User: The target is the copper chaperone PCu(A)C from Oceanospirillales.

Target sequence: MRLHRFILTLLCGLSLSATVSASEELIISEGWVRVTPPGATNSAAYMTITNRSDTPLTLVAARTSTASMTQLHQSKMEMGMMKMEQQAEGIKLAAQSTLELKPGGYHVMLMGVTSPLNEGDQVMLVLEFSDGALRELLLPVLSQSPGQLPAATMTH

Starting minibinder: SAFAEYVMELIAYHILGNGNKAEEFPITEELLKEVLDKFRDGIKKNLNITDEEIEKEKKEFWEEVKKQ

Computed backbone of the complex, before any changes:
């Protein structure tokens, strides 16, 4: 009876250990790319990044073949000035936190887009994090955030 | 607002498209007019708004700039 309980406990412990990976600790959601405005060769990618781990991360780079250059940027209006700050050291993502990349804030700037981006297109974007992890995203090209709904369309 | 957010994107694209590399630019009434005139059709399509709504949103945006 004691030997049988030891064997079962050991096997269950090993099985649980093998299934605990970091697969759900970094969640990227609501990703999208803005359609290119007529006359522009720039666009931006947006998303929500959730770090469920106890380890802080930094988003250090983004890459795509859709643009000749990508940069991590923050845009804001201060004192009647447009500020466009490149995040050359990356964007910090604290343990147990959520980072929003959104219009008017942090974003992935796509510079020198090789072809106009139209609604219905897709953009492959690779994110690099400070721990060396890479995340490949296939992002829809949209006119506005996928989470936005006009109030008038919500009636009846 | 979706208008303010999109206009900020368009201002950035306009400044970069003109070859400017400075990290800070004054938002003048003239710059705002240039951006809205240049991208008007895109604004109407992307935001599904009319020219009248653009003029209303322009006034609100400019008042917000002046408050800064």
């Amino acid at each position: 009876m004691r030997l049988h309980r030891f064997i079962l406990t050991l096997l269950c412990g090993l099985s649980l250990s093998a299934t605990v990976s970091a697969s759900e600790e970094l969640i990227i959601s609501e990703g999208w790319v803005r359609v290119t405005p007529p006359g522009a060769t720039n666009s931006a990618a947006y998303m929500t990044i959730t770090n469920r781990s106890d380890t802080p991360l930094t988003l250090v780079a983004a890459r795509t073949s859709t643009a000749s250059m990508t940069q991590l940027h923050q845009s804001k209006m201060e004192m009647g000035m447009m500020k466009m700050e490149q995040q050359a050291e990356g964007i910090k993502l604290a343990a147990q936190s959520t980072l929003e990349l959104k219009p008017g804030g942090y974003h992935v700037m796509l510079m020198g887009v090789t072809s106009p981006l139209n609604e219905g297109d897709q953009v492959m974007l690779v994110l690099e994090f400070s721990d060396g992890a890479l995340r490949e995203l296939l992002l829809p090209v949209l006119s506005q955030s996928p989470g936005q709904l006009p109030a008038a369309t919500m009636t009846h | 607002s979706a208008f303010a957010e999109y206009v900020m994107e368009l201002i950035a694209y306009h400044i970069l498209g003109n070859g400017n590399k400075a990290e800070e630019f004054p938002i003048t009434e003239e710059l705002l007019k240039e951006v809205l005139d240049k991208f008007r059709d895109g604004i109407k399509k992307n935001l599904n708004i009319t020219d009248e709504e653009i003029e209303k949103e322009k006034k609100e945006f400019w008042e917000e700039v002046k408050k800064q």

All structures and binding effects here are computed predictions, not measurements.

Do M8→Q, L10→F, Y13→M and E64→R together make this a better or a worse binder?

Expert: A far worse binder, by prediction. In the starting design, binder M8 rests on target K76, M77 and M82, L10 on target P37, and Y13 on target P37, N42, S43 and M109, while E64 only grazes target M77. The mutant has no reliable bound structure, so its contacts cannot be compared. The starting design remains the incumbent, the best so far.

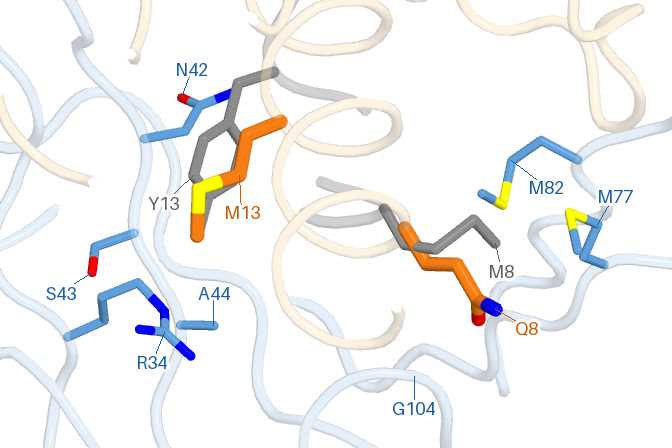
Binder Y13→M and M8→Q near target N42, S43, M77 and M82, with old side chains gray, new ones orange and target residues blue. Dashes in these pictures mark polar contacts in a single prediction; the discussion ignores those that don't recur across predictions.

User: Up, down or flat: how does the mutant with E9→D, Y13→F, E23→T and N46→D affect binding?

Expert: Up, in the prediction, and all four mutations enter the incumbent. Binder D9 keeps the salt bridge to target R34 and the hydrogen bond to target Y46. Lacking the hydroxyl, F13 trades target P37 for A44, while T23 preserves a backbone hydrogen bond to target M84. Binder D46 adds contact with target V35 and a backbone hydrogen bond to S143, and the unchanged F39 gains target G39 and A40. The fit may be closer, but no single mutation can take the credit.

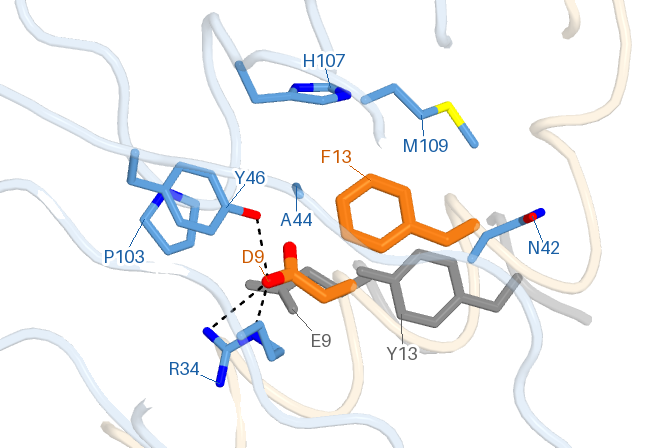
Binder Y13→F and E9→D beside target R34, N42, A44, Y46 and M109.

User: Would A2→L, H14→R, V65→L and Q68→R compromise the binder's hold?

Expert: Yes, the predicted hold is much weaker. Binder Q68 lies against target M77 and M79, whereas R68 only brushes M79, and Y6 loses target R34. Yet L2 keeps target Q144, L65 adds target G80, and position 14 has no stable contact either way. Arginine may suit the methionine patch poorly, though that is not isolated here.

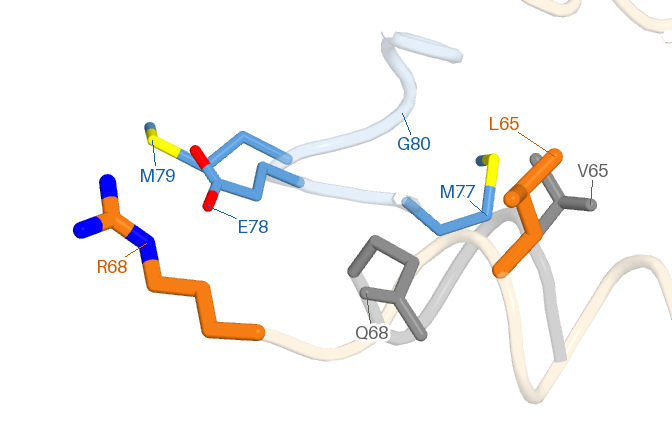
Binder Q68→R and V65→L beside target M77, M79 and G80.

User: Is it true that E5→D, Y6→R, L10→F and L16→V leave binding unaffected?

Expert: No, modelled binding drops sharply. Binder Y6 leans on target R34 and P37, while R6 brings a positive charge close to that arginine, so repulsion is a plausible contributor. F10 also shifts from target P37 to R34. New contacts from D5 to the backbone of target G104 and from V16 to target M111 do not rescue the mutant.

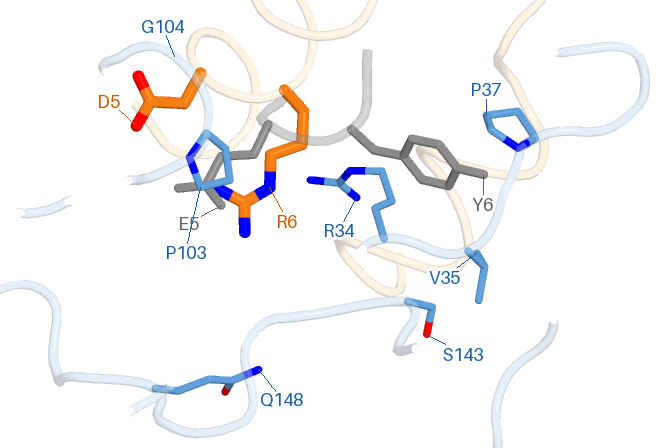
Binder Y6→R and E5→D near target R34, P37, P103 and G104.

User: Would I regret ordering the mutant with D9→N, H14→Y, F39→L and D46→S?

Expert: Probably; computed binding gets far worse. No dependable complex emerges, leaving only the old contacts to reason from. Neutral asparagine cannot reproduce the salt bridge from binder D9 to target R34, and leucine may cover target P37, G39 and A40 less well than F39 does. The other two mutations could also contribute.

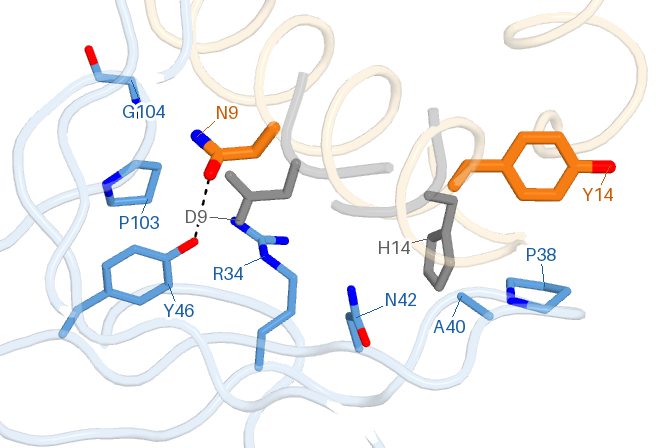
Binder D9→N and H14→Y with target R34, A40, N42 and Y46.

User: Is the combination of Y6→Q, F25→I, I27→V and F39→V a gain or a loss for binding?

Expert: A large predicted loss. Binder I25 and V27 retain the backbone hydrogen bonds to target M82 and G80, which need no particular side chain. However, Q6 merely skims target R34, and V39 reaches target P38 instead of P37, G39 and A40. The missing rings at binder positions 6 and 39 seem the likelier cause.

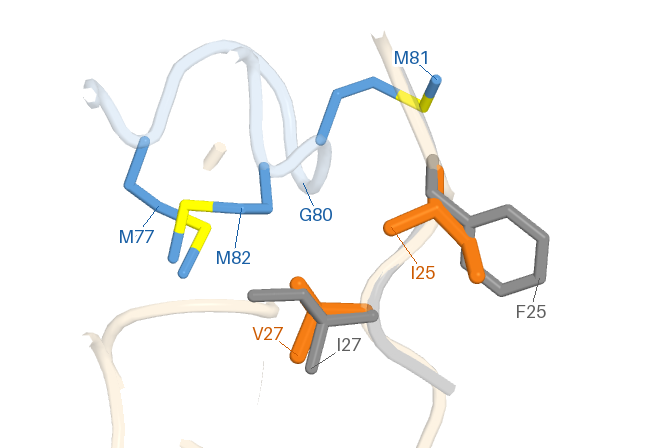
Binder I27→V and F25→I alongside target M77, G80, M81 and M82.

User: Is the binder better or worse with F13→M, G17→S, E24→R and L47→K?

Expert: Much worse, as modelled, with no trustworthy placement on the target. In the incumbent, F13 sits on target N42, S43, A44 and M109, and E24 lies against target K83, while G17 and L47 hardly engage. Removing the ring and putting a positive charge near that lysine could both hurt.

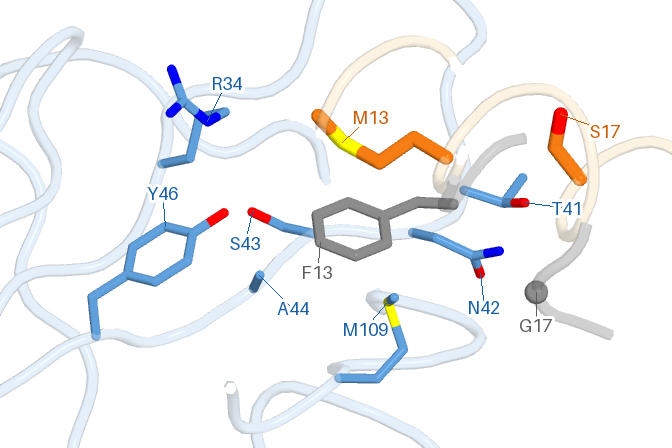
Binder F13→M and G17→S near target N42, S43, A44 and M109.

User: Does K21→Y alone send binding up or down, or leave it flat?

Expert: Down, according to the prediction. Neither lysine nor tyrosine at this binder loop position makes lasting contact with the target, so the contacts do not explain the result.

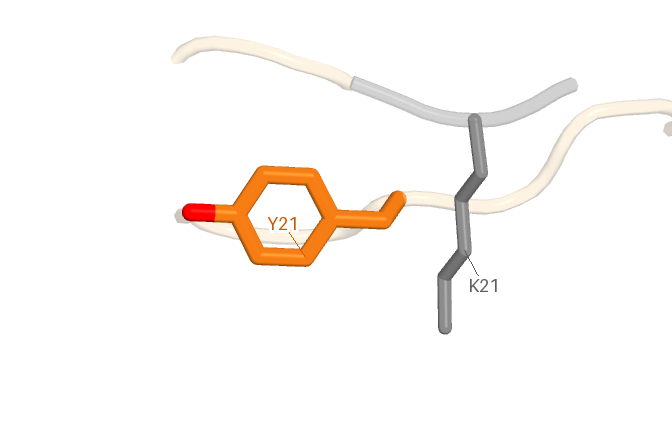
Binder K21→Y, with the old binder overlaid on the new pose and no target residue near enough to draw.

User: Is H14→L likely to loosen the binder's hold?

Expert: Yes, a looser hold is expected. Neither residue at this first-helix position steadily touches the target. Elsewhere, binder Y6 loses target R34 and F39 loses target G39 and A40, although M8 and F13 gain contacts. Any effect appears indirect, perhaps through how the helix sits.

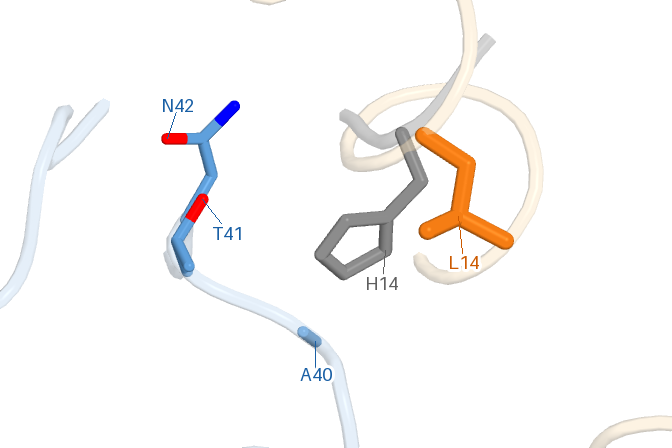
Binder H14→L near target A40, T41 and N42.

User: Would binding be unaffected by F39→M?

Expert: No, predicted binding falls steeply. From the binder's second helix, F39 covers target P37, G39 and A40. M39 reaches only P37 and P38, and binder D46 loses target V35. This single mutation suggests that a broad, flat ring fits this loop of small residues better than a flexible chain does.

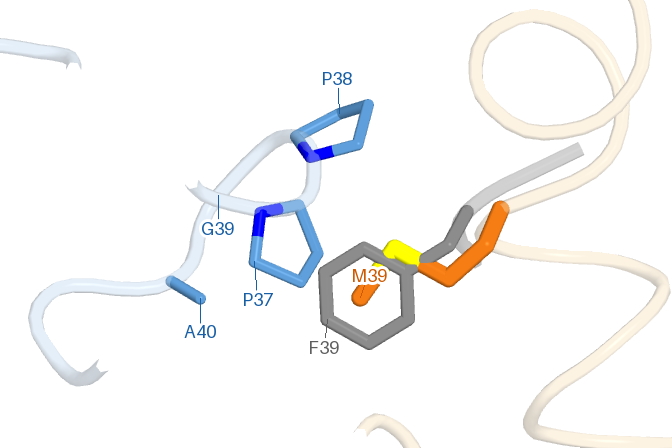
Binder F39→M beside target P37, P38, G39 and A40.

User: Binding-wise, is a mutant with F13→K, K45→R, L47→K and V65→I an order I'd regret?

Expert: Probably; it is predicted to bind far worse. Its bound position is too uncertain to read contacts from. Lysine would put a charge where binder F13 meets target A44 and M109, which is plausibly costly. Binder V65 also touches target M77, whereas K45 and L47 have little contact to lose.

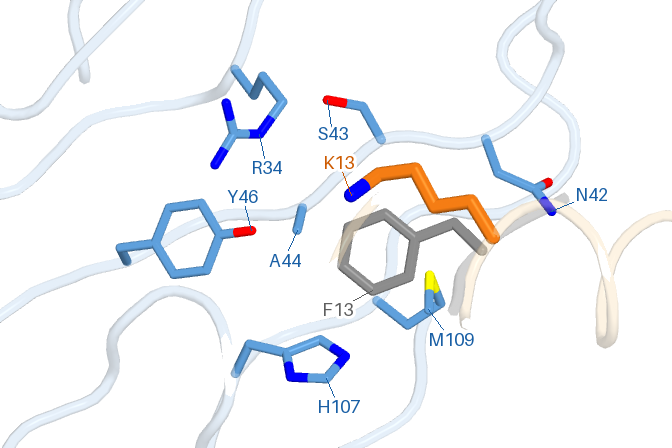
Binder F13→K among target N42, S43, A44 and M109.

User: Gain or loss: what does L10→Y do?

Expert: Seemingly neither; the prediction is a wash, and the incumbent keeps L10. Leucine touches target P37. Tyrosine adds target R34 and A40, plus hydrogen bonds to the backbone of V35 and N42, but binder Y6 loses target R34 and I11 loses target M82. The gains and losses may cancel.

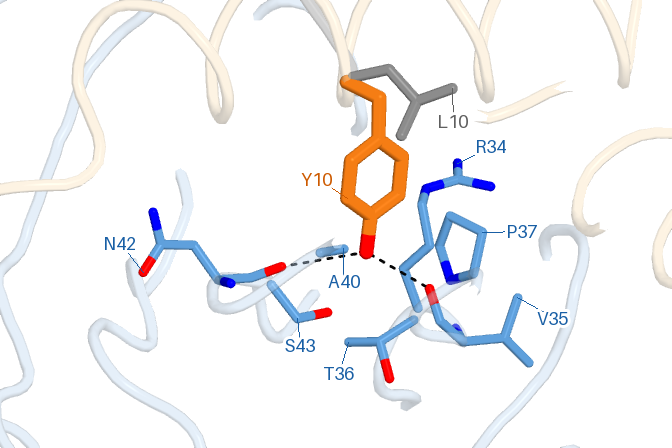
Binder L10→Y with target R34, V35, P37, A40 and N42.

User: Do E5→Y, M8→V, P26→T and Q68→W yield a better or a worse binder?

Expert: A far worse one, in the models. Binder Y5 keeps target P103, and W68 adds a backbone hydrogen bond to target M79. But binder positions 8, 27 and 65 all lose target M77, and T26 scarcely reaches target M81, where proline rested. Thinner packing around these methionines may outweigh the added bond.

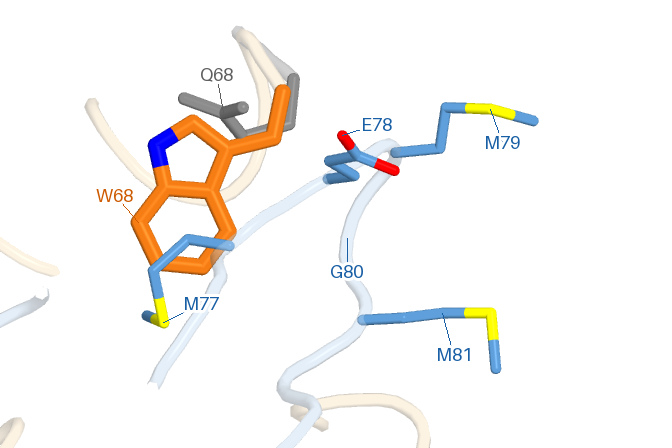
Binder Q68→W beside target M77, M79, G80 and M81.

User: Up, down or flat for H14→A?

Expert: Down, by prediction. Like histidine, alanine has no stable target contact here. Binder A12 gains target M84, while Y6 loses target R34, as it does with H14→L. Histidine may help indirectly, but the contacts do not establish how.

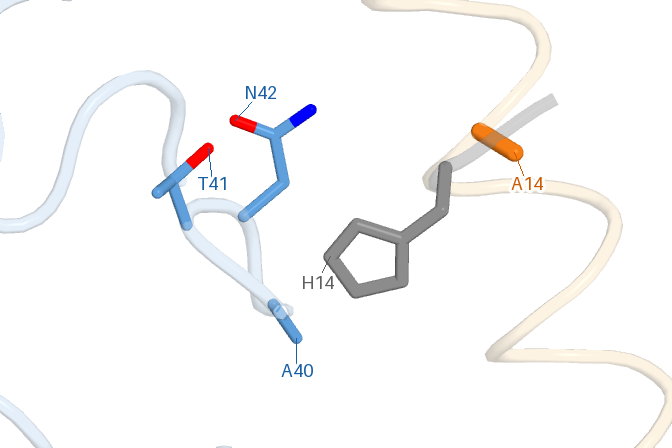
Binder H14→A near target A40, T41 and N42.

User: Would G42→L compromise the hold on the target?

Expert: Yes, severely, the prediction says. Binder G42, in the second helix, just grazes target P37 and P38. Leucine finds no stable contact, and binder A2, L10 and F39 lose target Q144, P37 and G39, respectively. There is probably too little room for a bulky side chain beside this loop.

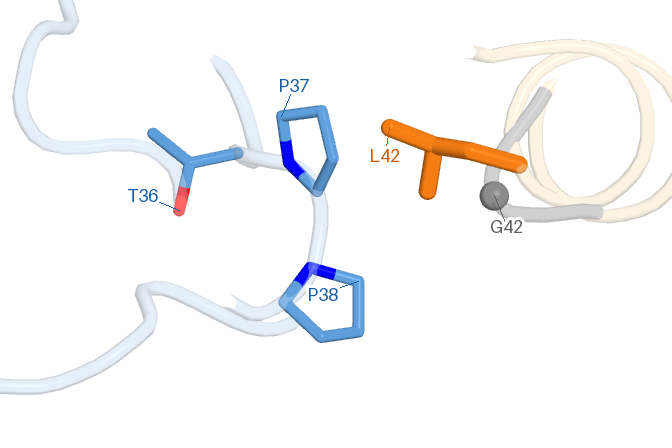
Binder G42→L near target T36, P37 and P38.

User: Is it true that M8→I, D9→E, F13→Y and D46→F make no difference to binding?

Expert: No, computed binding drops a long way. Binder E9 and Y13 restore the starting residues and much of their original contact, with Y13 trading target A44 for P37. I8 loses target M77, and F46 switches the backbone hydrogen bond from target S143 to Q144. Their individual effects cannot be separated.

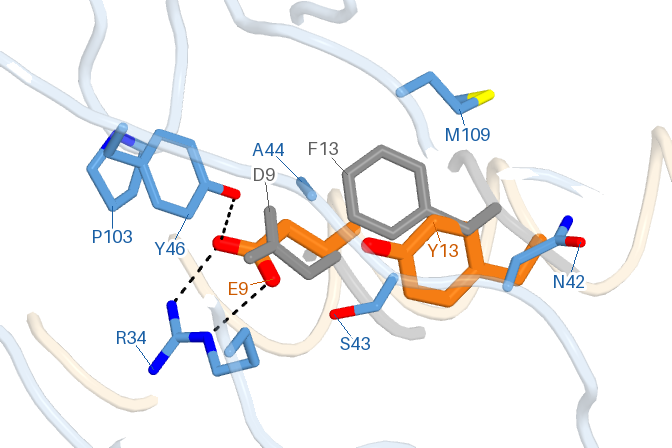
Binder F13→Y and D9→E near target R34, N42, A44, Y46 and M109.

User: Is A12→M something I'd regret ordering?

Expert: No, it improves predicted binding and joins the incumbent. Binder A12, in the first helix, only brushes target S75, M82 and M84. Methionine reaches far enough to settle against target M84, H107 and M109, and binder I15 gains target M82. The longer, flexible nonpolar chain probably fills space that alanine leaves empty.

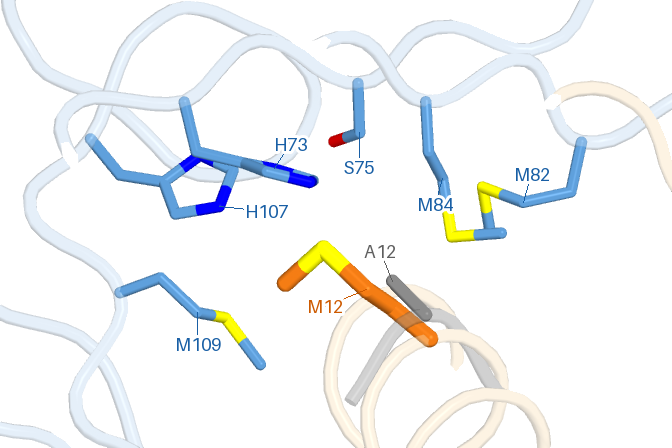
Binder A12→M among target S75, M82, M84, H107 and M109.

User: Do E5→D, F13→V, E24→A and D46→H amount to a gain or a loss?

Expert: A predicted loss against the new incumbent. Binder V13 makes only glancing contact where F13 covers target N42, S43, A44 and M109, and A24 gives up the salt bridge to target K83. D5 and H46 keep their predecessors' contacts, which points tentatively to the shortened side chains at 13 and 24.

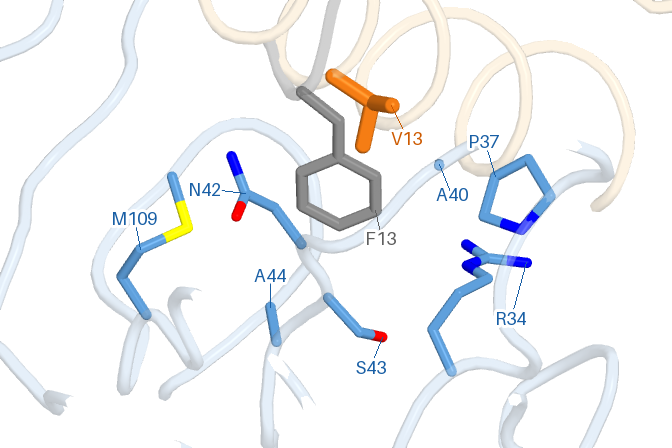
Binder F13→V near target P37, N42, S43, A44 and M109.

User: Does L16→A make a better or a worse binder?

Expert: Neither; modelled binding stays comparable, and the incumbent keeps L16. Leucine rests on target M84 and M109, while alanine only skims the surface, and binder I27 loses target M81. That packing apparently contributes little.

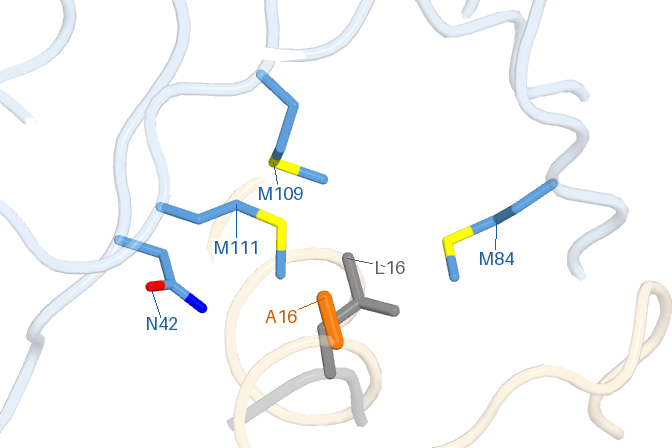
Binder L16→A beside target N42, M84, M109 and M111.

User: Which design is best overall, and what does this target want from a binder?

Expert: The best carries E9→D, A12→M, Y13→F, E23→T and N46→D. It is predicted to bind far better than the start, with a confidently modelled interface.

Final sequence: SAFAEYVMDLIMFHILGNGNKATEFPITEELLKEVLDKFRDGIKKDLNITDEEIEKEKKEFWEEVKKQ

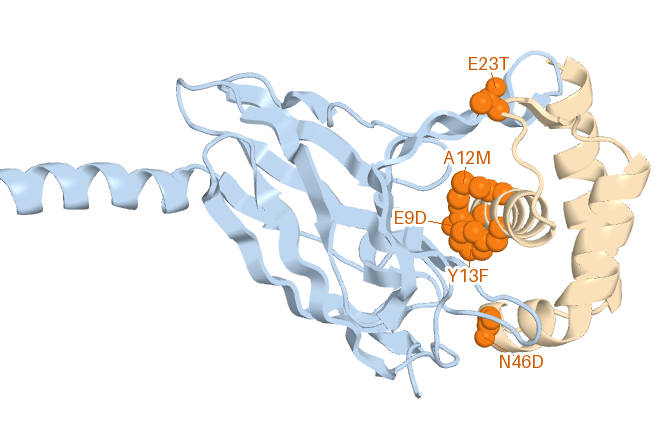
The whole final complex, with the target pale blue, the binder pale orange and side chains that differ from the start as orange spheres.

The predictions favor nonpolar side chains against the target's methionines: binder M8 on target M77 and M82, M12 on target M84, H107 and M109, and F13 between target M109 and N42 to A44. They also favor an aromatic ring at binder 39, over the target loop from P37 to A40. Of these, M12 and F39 have direct support from single mutations.

Around that packing, the favored design pairs binder D9 and E24 with target R34 and K83, and sets binder D46 against target V35 and S143. Binder residues 23, 25 and 27 form backbone hydrogen bonds with target M84, M82 and G80.

The predictions disfavor bulk at binder G42 and the tested replacements of H14 and K21, though all three have little or no target contact. Less certainly, since the mutations come in groups, they disfavor positive charge at binder 6 or 13 and shorter, branched residues at 8. Binder position 10 tolerates tyrosine and 16 tolerates alanine, so adding or removing a contact does not always change predicted binding.